Fitting a minibinder to a methionine sulfoxide reductase

An exposed patch of aromatic rings ringed by charged side chains asks two things of a binder: it has to cover the greasy surface while leaving the nearby polar groups with partners or access to water. That is the problem at this site on a bacterial peptide-methionine (S)-S-oxide reductase, an enzyme that repairs oxidized methionine.

The target sequence is MSGAYENRKNIYQKIGFGGGCHWCTEAVFQSLKGVYKVEQGYISSIHENDYFSEAVLVYFDPKIIPLKDLIEIHLHTHNSTSNHSFRKKYRSAIYYFEQIEKQNIEIYLKELQKNLDASIITIVLEFNKFQASRDELLNYYQKNPNAPFCKKYIHPKLVFLKEKYTN

The starting minibinder, 81 residues long, is MKLKFKNLSDEERKKELKEGLKEDLEEVKENFKKAGISKEEIDEAVPPEFIEMMMSHTFLVMFDEGEVYEFDPGKVKKLFQ

Co-folded model of the target and the binder:
Amino acid sequence: MSGAYENRKNIYQKIGFGGGCHWCTEAVFQSLKGVYKVEQGYISSIHENDYFSEAVLVYFDPKIIPLKDLIEIHLHTHNSTSNHSFRKKYRSAIYYFEQIEKQNIEIYLKELQKNLDASIITIVLEFNKFQASRDELLNYYQKNPNAPFCKKYIHPKLVFLKEKYTN
Amino acid sequence: MKLKFKNLSDEERKKELKEGLKEDLEEVKENFKKAGISKEEIDEAVPPEFIEMMMSHTFLVMFDEGEVYEFDPGKVKKLFQ
């Protein structure tokens, strides 16, 4: 039953990302051409990572924006080389839905490591469950673009991203 | 945005950024309160770890060598080469 029924209406792939504030992460991915939907919330994995941590689900068209590009963007828009003490709430992770995706993501991370001086601490985890954020938290940047929080702490990430990846 | 971080040490920049973030988050919390969101729910949305997590992101983007956009056009140009 896994994913077969989405093919009829949706040629897009999905992937999960955690590692930063899910308001910031939501805003980053919503700004990208080829990203069709972003769901803000919390994702759990399995085994020692079977607890919820802040994350988003990203639905994208791989013909427009490849998964490797989404991973690269994520690595540069959160502190992907620091294993800080608050990582339980803000686990740095990429969550896959199909086993073949795991292998591809691991290859991409190895390649992308060459562009970073410090070791990437982002982990590749099996998706287990998603819990959506409360409605009041959704689309925070889009609802409040002129709020000081958004102008000072989110908008610069988006400007940095656009300047780095436009062309 | 102003260049208020010019000529500050990294420790001074972290302090100023943290104080500013704390102040701006109070506005966020007040807006949630006005929207009828309970104190318990606000505390869940903005837990103690939130400021430190945001600091690690924001400082990295703003002041990390080669990735600072706010204060140093030379570093921004370097990122787009």

Every structure and binding effect here, however plausible, is computed rather than measured. At the start, the binder's first helix lies across target Trp23, Tyr140, Phe149 and Tyr153, its second passes target Arg134 and Leu137, and its third reaches target Cys21 and Phe86. Each variant is built on the running best, the top design so far.

Given Thr58Pro, the variant is expected to surpass the starting design in binding. This binder loop residue goes from grazing target Tyr153 and Lys157 to grazing Asn79, and the pose shifts. Binder His57 gains a hydrogen bond to target Ser82 and packing on His84, while binder Phe59 settles on target Tyr153. Proline restricts the backbone, so it may help by positioning its neighbors. The mutation is kept.

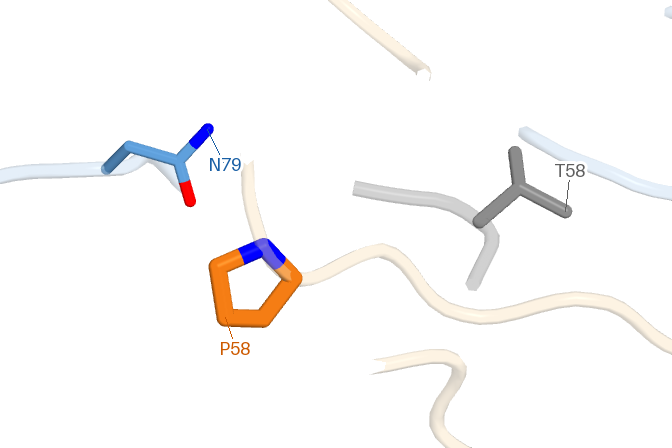
Thr58Pro near target Asn79, with the old binder laid onto the new pose; in close-ups the old side chain is gray, the new one orange and target residues blue. In every panel, a dashed line is a polar contact in that particular model; the description keeps to bonds found in a majority of the models.

Versus the running best, the Asn31Asp variant is probably the stronger binder. This first-helix residue retains its hydrogen bond to target Tyr140 and now packs against it too. A carboxylate is a good acceptor for a tyrosine hydroxyl, which may explain the gain. Asp31 is carried forward.

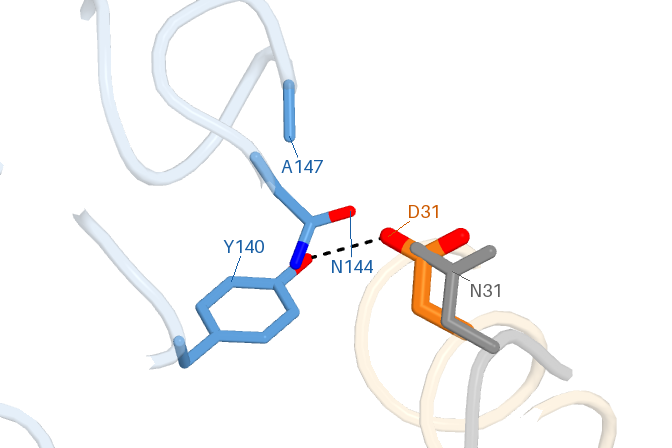
Asn31Asp with target Tyr140, Asn144 and Ala147.

Next comes Glu41Gln + Glu49Asp + Leu60Asp, predicted to bind more weakly than the running best. In the binder's second helix, neutral Gln41 still touches target Arg134 but cannot keep the salt bridge. Asp49 stays on target Phe86, while Asp60, in the first strand, gives up leucine's packing on target Pro156 and Phe160. The pose also shifts, and no single mutation can be blamed.

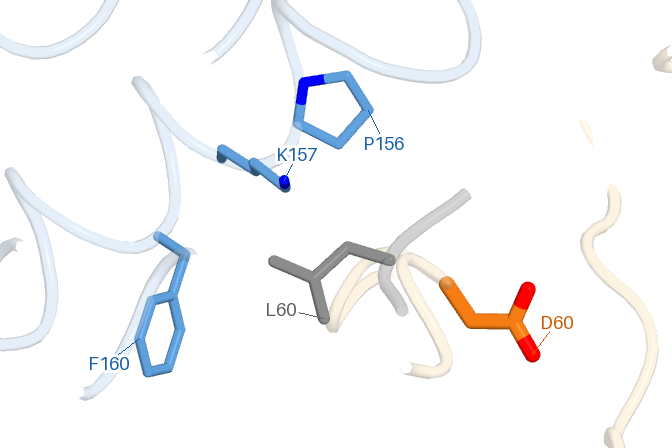
Leu60Asp with target Pro156, Lys157 and Phe160.

The binder with Met53Leu is a weaker predicted hit than the running best. In the third helix, methionine lies against target His84, Phe86 and Tyr90. Leucine keeps Tyr90 but trades the others for target Gly20 and Cys21, and binder Met62 loses its backbone hydrogen bond to target Lys152. A flexible, unbranched chain may fit these rings better.

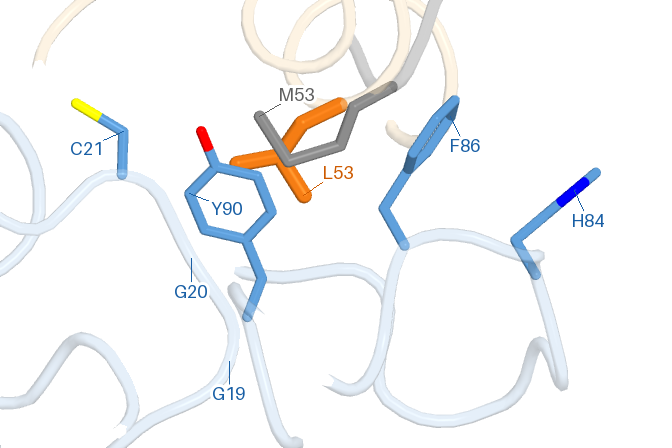
Met53Leu with target Gly20, Cys21, His84, Phe86 and Tyr90.

There is reason to expect that His57Asn weakens binding. The binder's loop histidine packs on target Asn79, whereas the smaller asparagine only brushes that residue and its surroundings. The pose moves, and binder Phe59 and Leu60 leave target Tyr153 and Pro156, respectively. The ring may help seat this whole stretch.

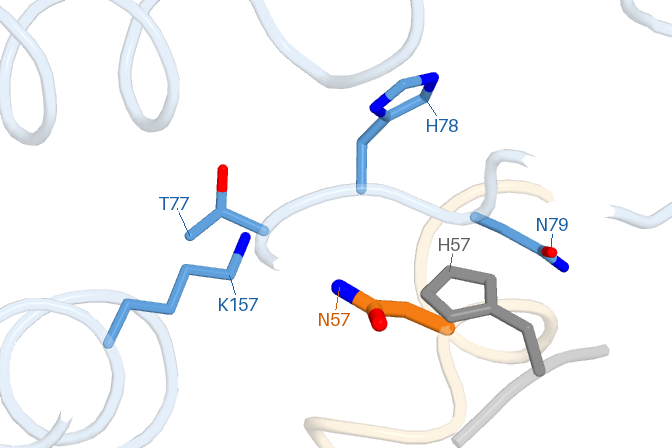
His57Asn with target Thr77, His78, Asn79 and Lys157.

With Ala45Val + Val46Leu + Asp72Gly, the variant is expected to outdo the running best. At the end of the binder's second helix, Val45 replaces alanine's backbone hydrogen bond to target Trp23 with packing on His22 and Leu137. Leu46 covers Trp23, as valine did, and loop position 72 makes no lasting contact either way. Fuller hydrophobic packing is a plausible cause, though the mutations are not tested separately. All three are carried forward.

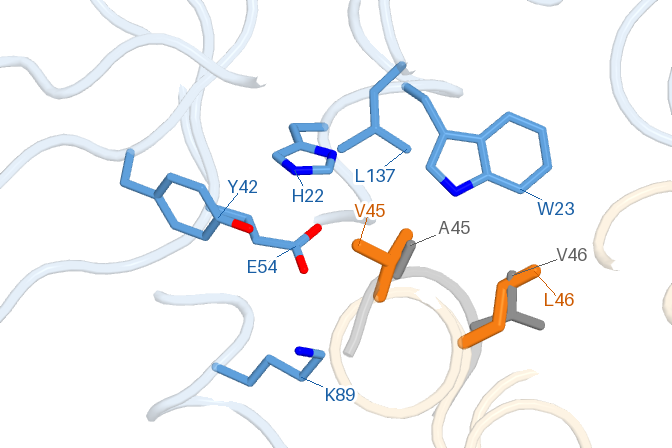
Ala45Val + Val46Leu with target His22, Trp23, Lys89 and Leu137.

Compared with the new running best, Ile37Tyr probably gives the weaker binder. Like isoleucine, tyrosine in this binder loop packs on target Glu136 and Leu137. It also reaches Arg134 and hydrogen bonds to the Leu137 backbone, but binder Phe32 comes off target Trp23. The extra contacts apparently do not pay for accommodating tyrosine.

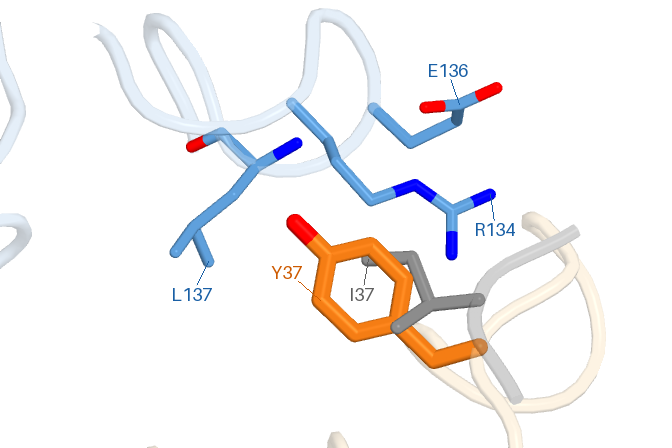
Ile37Tyr with target Arg134, Glu136 and Leu137.

Leu60Phe is modelled to bind far more weakly than the running best. The ring extends the binder's contact beyond target Pro156 to Lys157 and Phe160. However, binder His57 loses target Ser82 and His84, and binder Phe59 loses target Tyr153, suggesting that the new shape unsettles its neighbors.

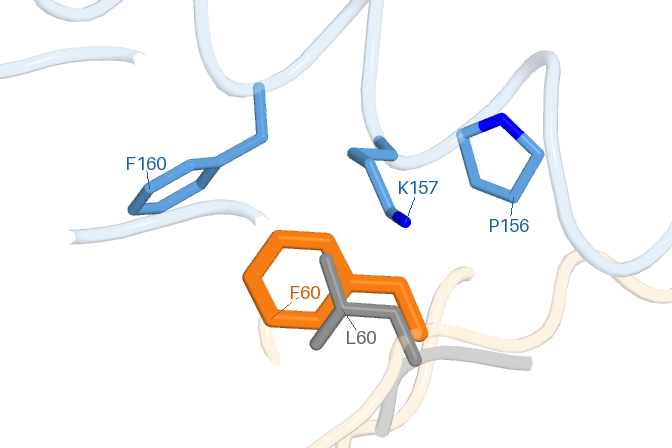
Leu60Phe with target Pro156, Lys157 and Phe160.

The binder carrying Glu27Asn + Glu49Ala + Met62Lys is a much weaker predicted hit. Asn27, in the first helix, loosens its contact with target Pro148, while Ala49 still touches target Phe86. In the first strand, Lys62 keeps target Pro156 but loses methionine's packing on His155 and Val159 and the backbone hydrogen bond to Lys152. A positive charge seems ill suited to a hydrophobic patch flanked by lysines, although its effect is not isolated.

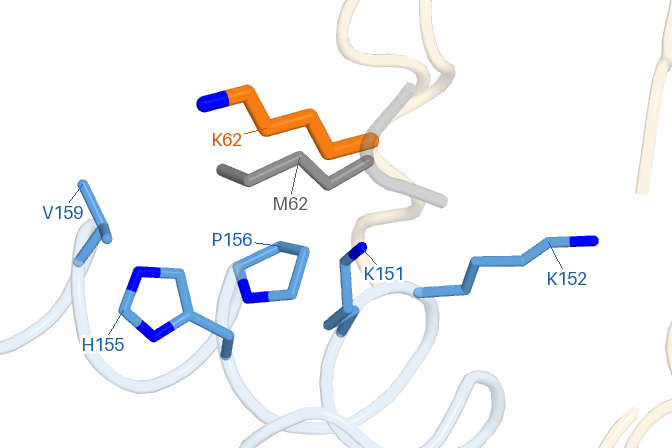
Met62Lys with target Lys152, His155, Pro156 and Val159.

We can expect Ile37Phe to leave binding about unchanged. Phenylalanine covers target Arg134, Glu136 and Leu137 as tyrosine did, and binder Phe32 again leaves target Trp23. A ring therefore looks tolerable here, which points to the hydroxyl as tyrosine's liability. Ile37 stays.

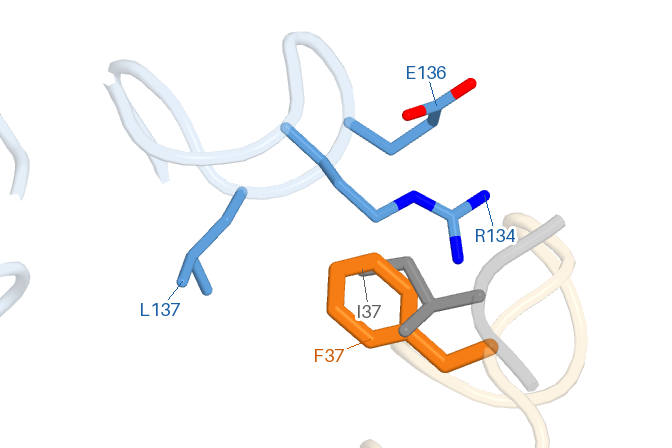
Ile37Phe with target Arg134, Glu136 and Leu137.

Given Leu21Phe + Phe59Met + Val68Pro, the variant is expected to fall far short of the running best. Phe21, in the first helix, keeps target Phe149 and Tyr153 and adds a backbone hydrogen bond to the latter. Met59 abandons Tyr153, and Pro68 loses valine's contact with target Pro156. Proline could also disrupt the binder's second strand, since it lacks a backbone NH.

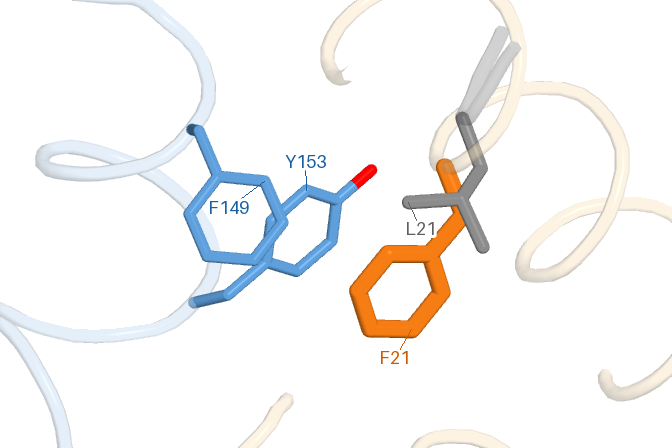
Leu21Phe with target Phe149 and Tyr153.

Against the running best, the Asp24Leu variant is probably a much weaker binder. From the first helix, aspartate forms a salt bridge with target Lys152 and a hydrogen bond with Tyr153. Leucine still packs nearby but can make neither, and binder Leu21 and Val61 also lose Tyr153. A new salt bridge from binder Asp64 to target Lys152 does not appear to compensate.

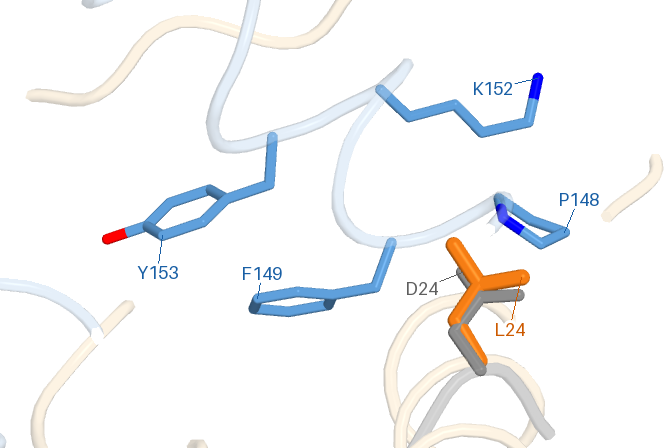
Asp24Leu with target Pro148, Phe149, Lys152 and Tyr153.

Val28Tyr is predicted to bind far more weakly than the running best. This first-helix valine nestles among target Trp23, Tyr140 and Phe149. Tyrosine touches the same rings and hydrogen bonds to Trp23, but binder Asp24, Phe32 and Val45 each lose packing. The space is probably too tight for it.

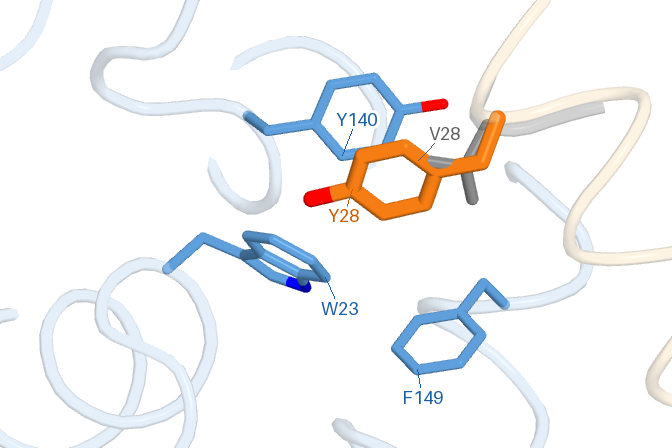
Val28Tyr with target Trp23, Tyr140 and Phe149.

The binder with Leu60Val is a far weaker computed hit. Valine still rests on target Pro156, yet binder His57 and Phe59 lose the same contacts as with Leu60Phe. Since both larger and smaller replacements do this, leucine's particular shape seems to matter.

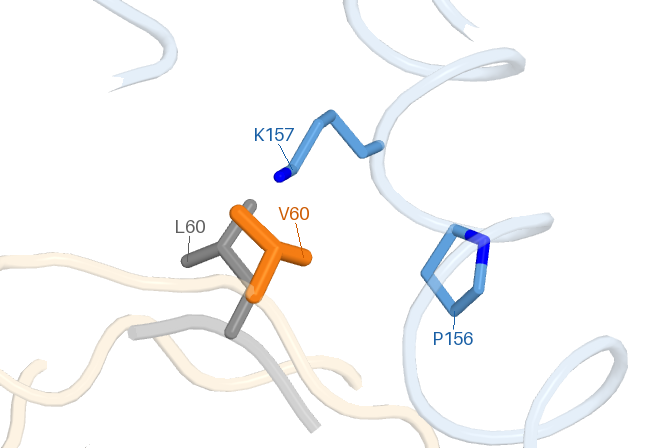
Leu60Val with target Pro156 and Lys157.

There is reason to expect that Glu44Met makes binding neither stronger nor weaker. This second-helix position loses its backbone hydrogen bond to target Lys89, which methionine merely skims. Packing on target Trp23 is redistributed among other binder residues, perhaps evening things out. Glu44 remains.

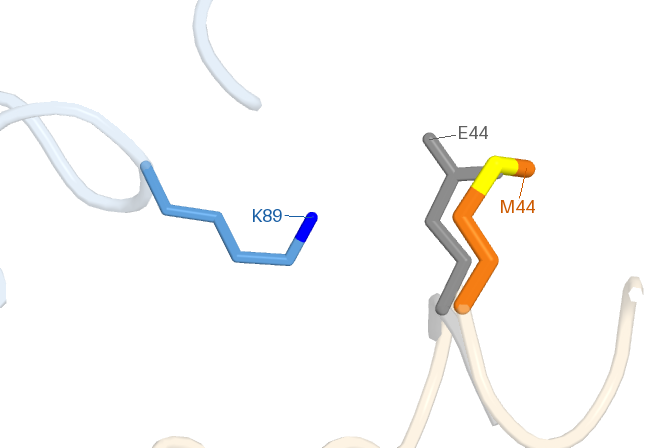
Glu44Met with target Lys89.

With Leu17Ile, the variant is expected to roughly equal the running best. Both side chains only graze target Tyr153 from the binder's first helix, so their branching probably matters little. The mutation is not kept.

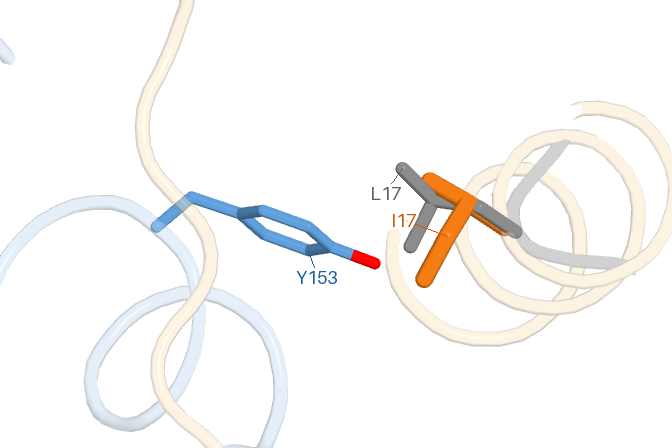
Leu17Ile with target Tyr153.

Set beside the running best, the Glu44Asp variant is probably about as good a binder. Aspartate keeps the backbone hydrogen bond to target Lys89 and adds a salt bridge, but it also sits close to the negative charge of target Glu54. Attraction and repulsion may cancel, and Glu44 again stays.

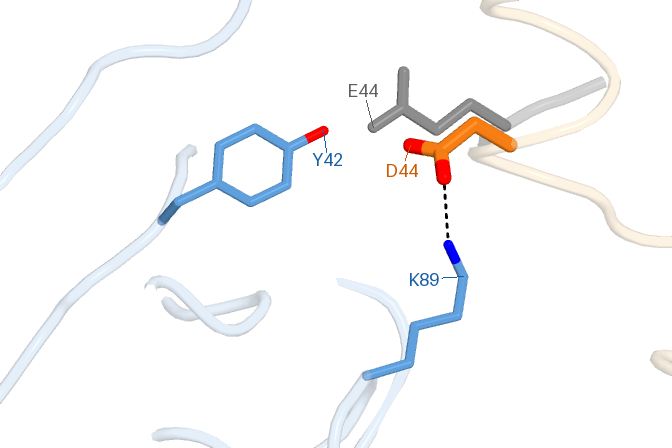
Glu44Asp with target Tyr42 and Lys89.

Leu21Phe on its own is modelled to bind more weakly than the running best. The ring touches target Phe149 and Tyr153 just as leucine does, but binder Met54 loses Phe149 and binder His57 loses target Ser82, possibly through crowding. The drop is smaller than with Phe59Met and Val68Pro included, suggesting that this pair adds a cost of its own.

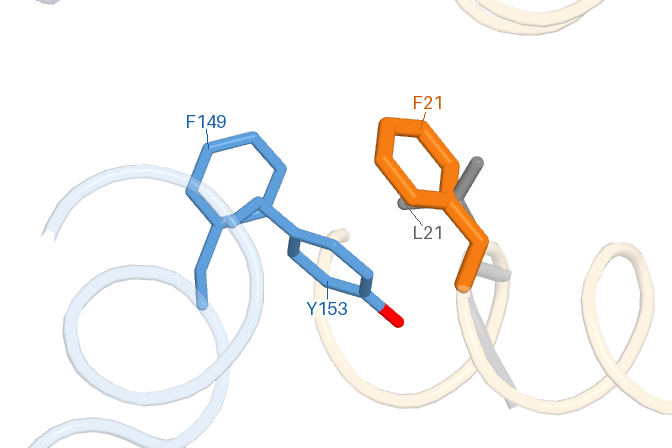
Leu21Phe with target Phe149 and Tyr153.

The overall best design is Thr58Pro + Asn31Asp + Ala45Val + Val46Leu + Asp72Gly. It has a confidently modelled interface and is predicted to bind far better than the start.

Its sequence is MKLKFKNLSDEERKKELKEGLKEDLEEVKEDFKKAGISKEEIDEVLPPEFIEMMMSHPFLVMFDEGEVYEFGPGKVKKLFQ

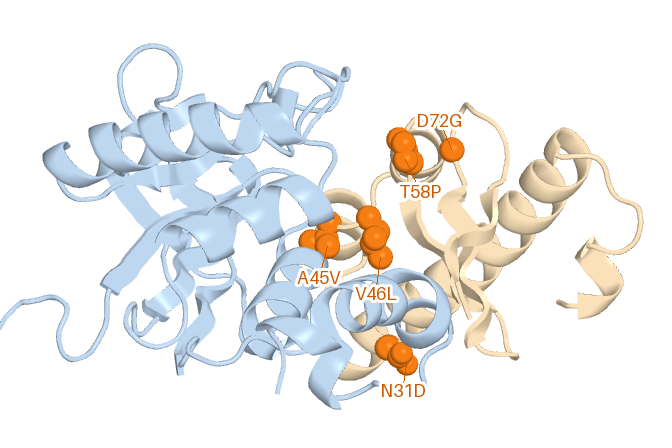
The final complex, with the target pale blue, the binder pale orange and side chains that differ from the start as orange spheres.

For this target, the predictions favor closely fitted hydrophobic side chains on the aromatic patch: binder Leu21 against target Phe149 and Tyr153, a compact Val28 among target Trp23, Tyr140 and Phe149, and flexible Met53 on target Phe86 and Tyr90. Binder Val45 and Leu46, supported only as part of a combined change, extend that cover around target His22 and Trp23. At the polar edges they favor carboxylates, with binder Asp24 meeting target Lys152 and Tyr153 and binder Asp31 meeting target Tyr140.

They also favor keeping binder His57, Pro58 and Leu60 together, with His57 reaching target Ser82 and Leu60 on target Pro156. Combined variants give more tentative support to binder Glu41, Phe59, Met62 and Val68, while binder positions 17 and 44 tolerate the replacements tried. The changes to avoid are aromatic rings at binder positions 21, 28 and 60, valine at 60, tyrosine at 37 and a hydrophobic replacement for Asp24. In these models, a new contact is often a poor bargain when it costs neighboring residues theirs.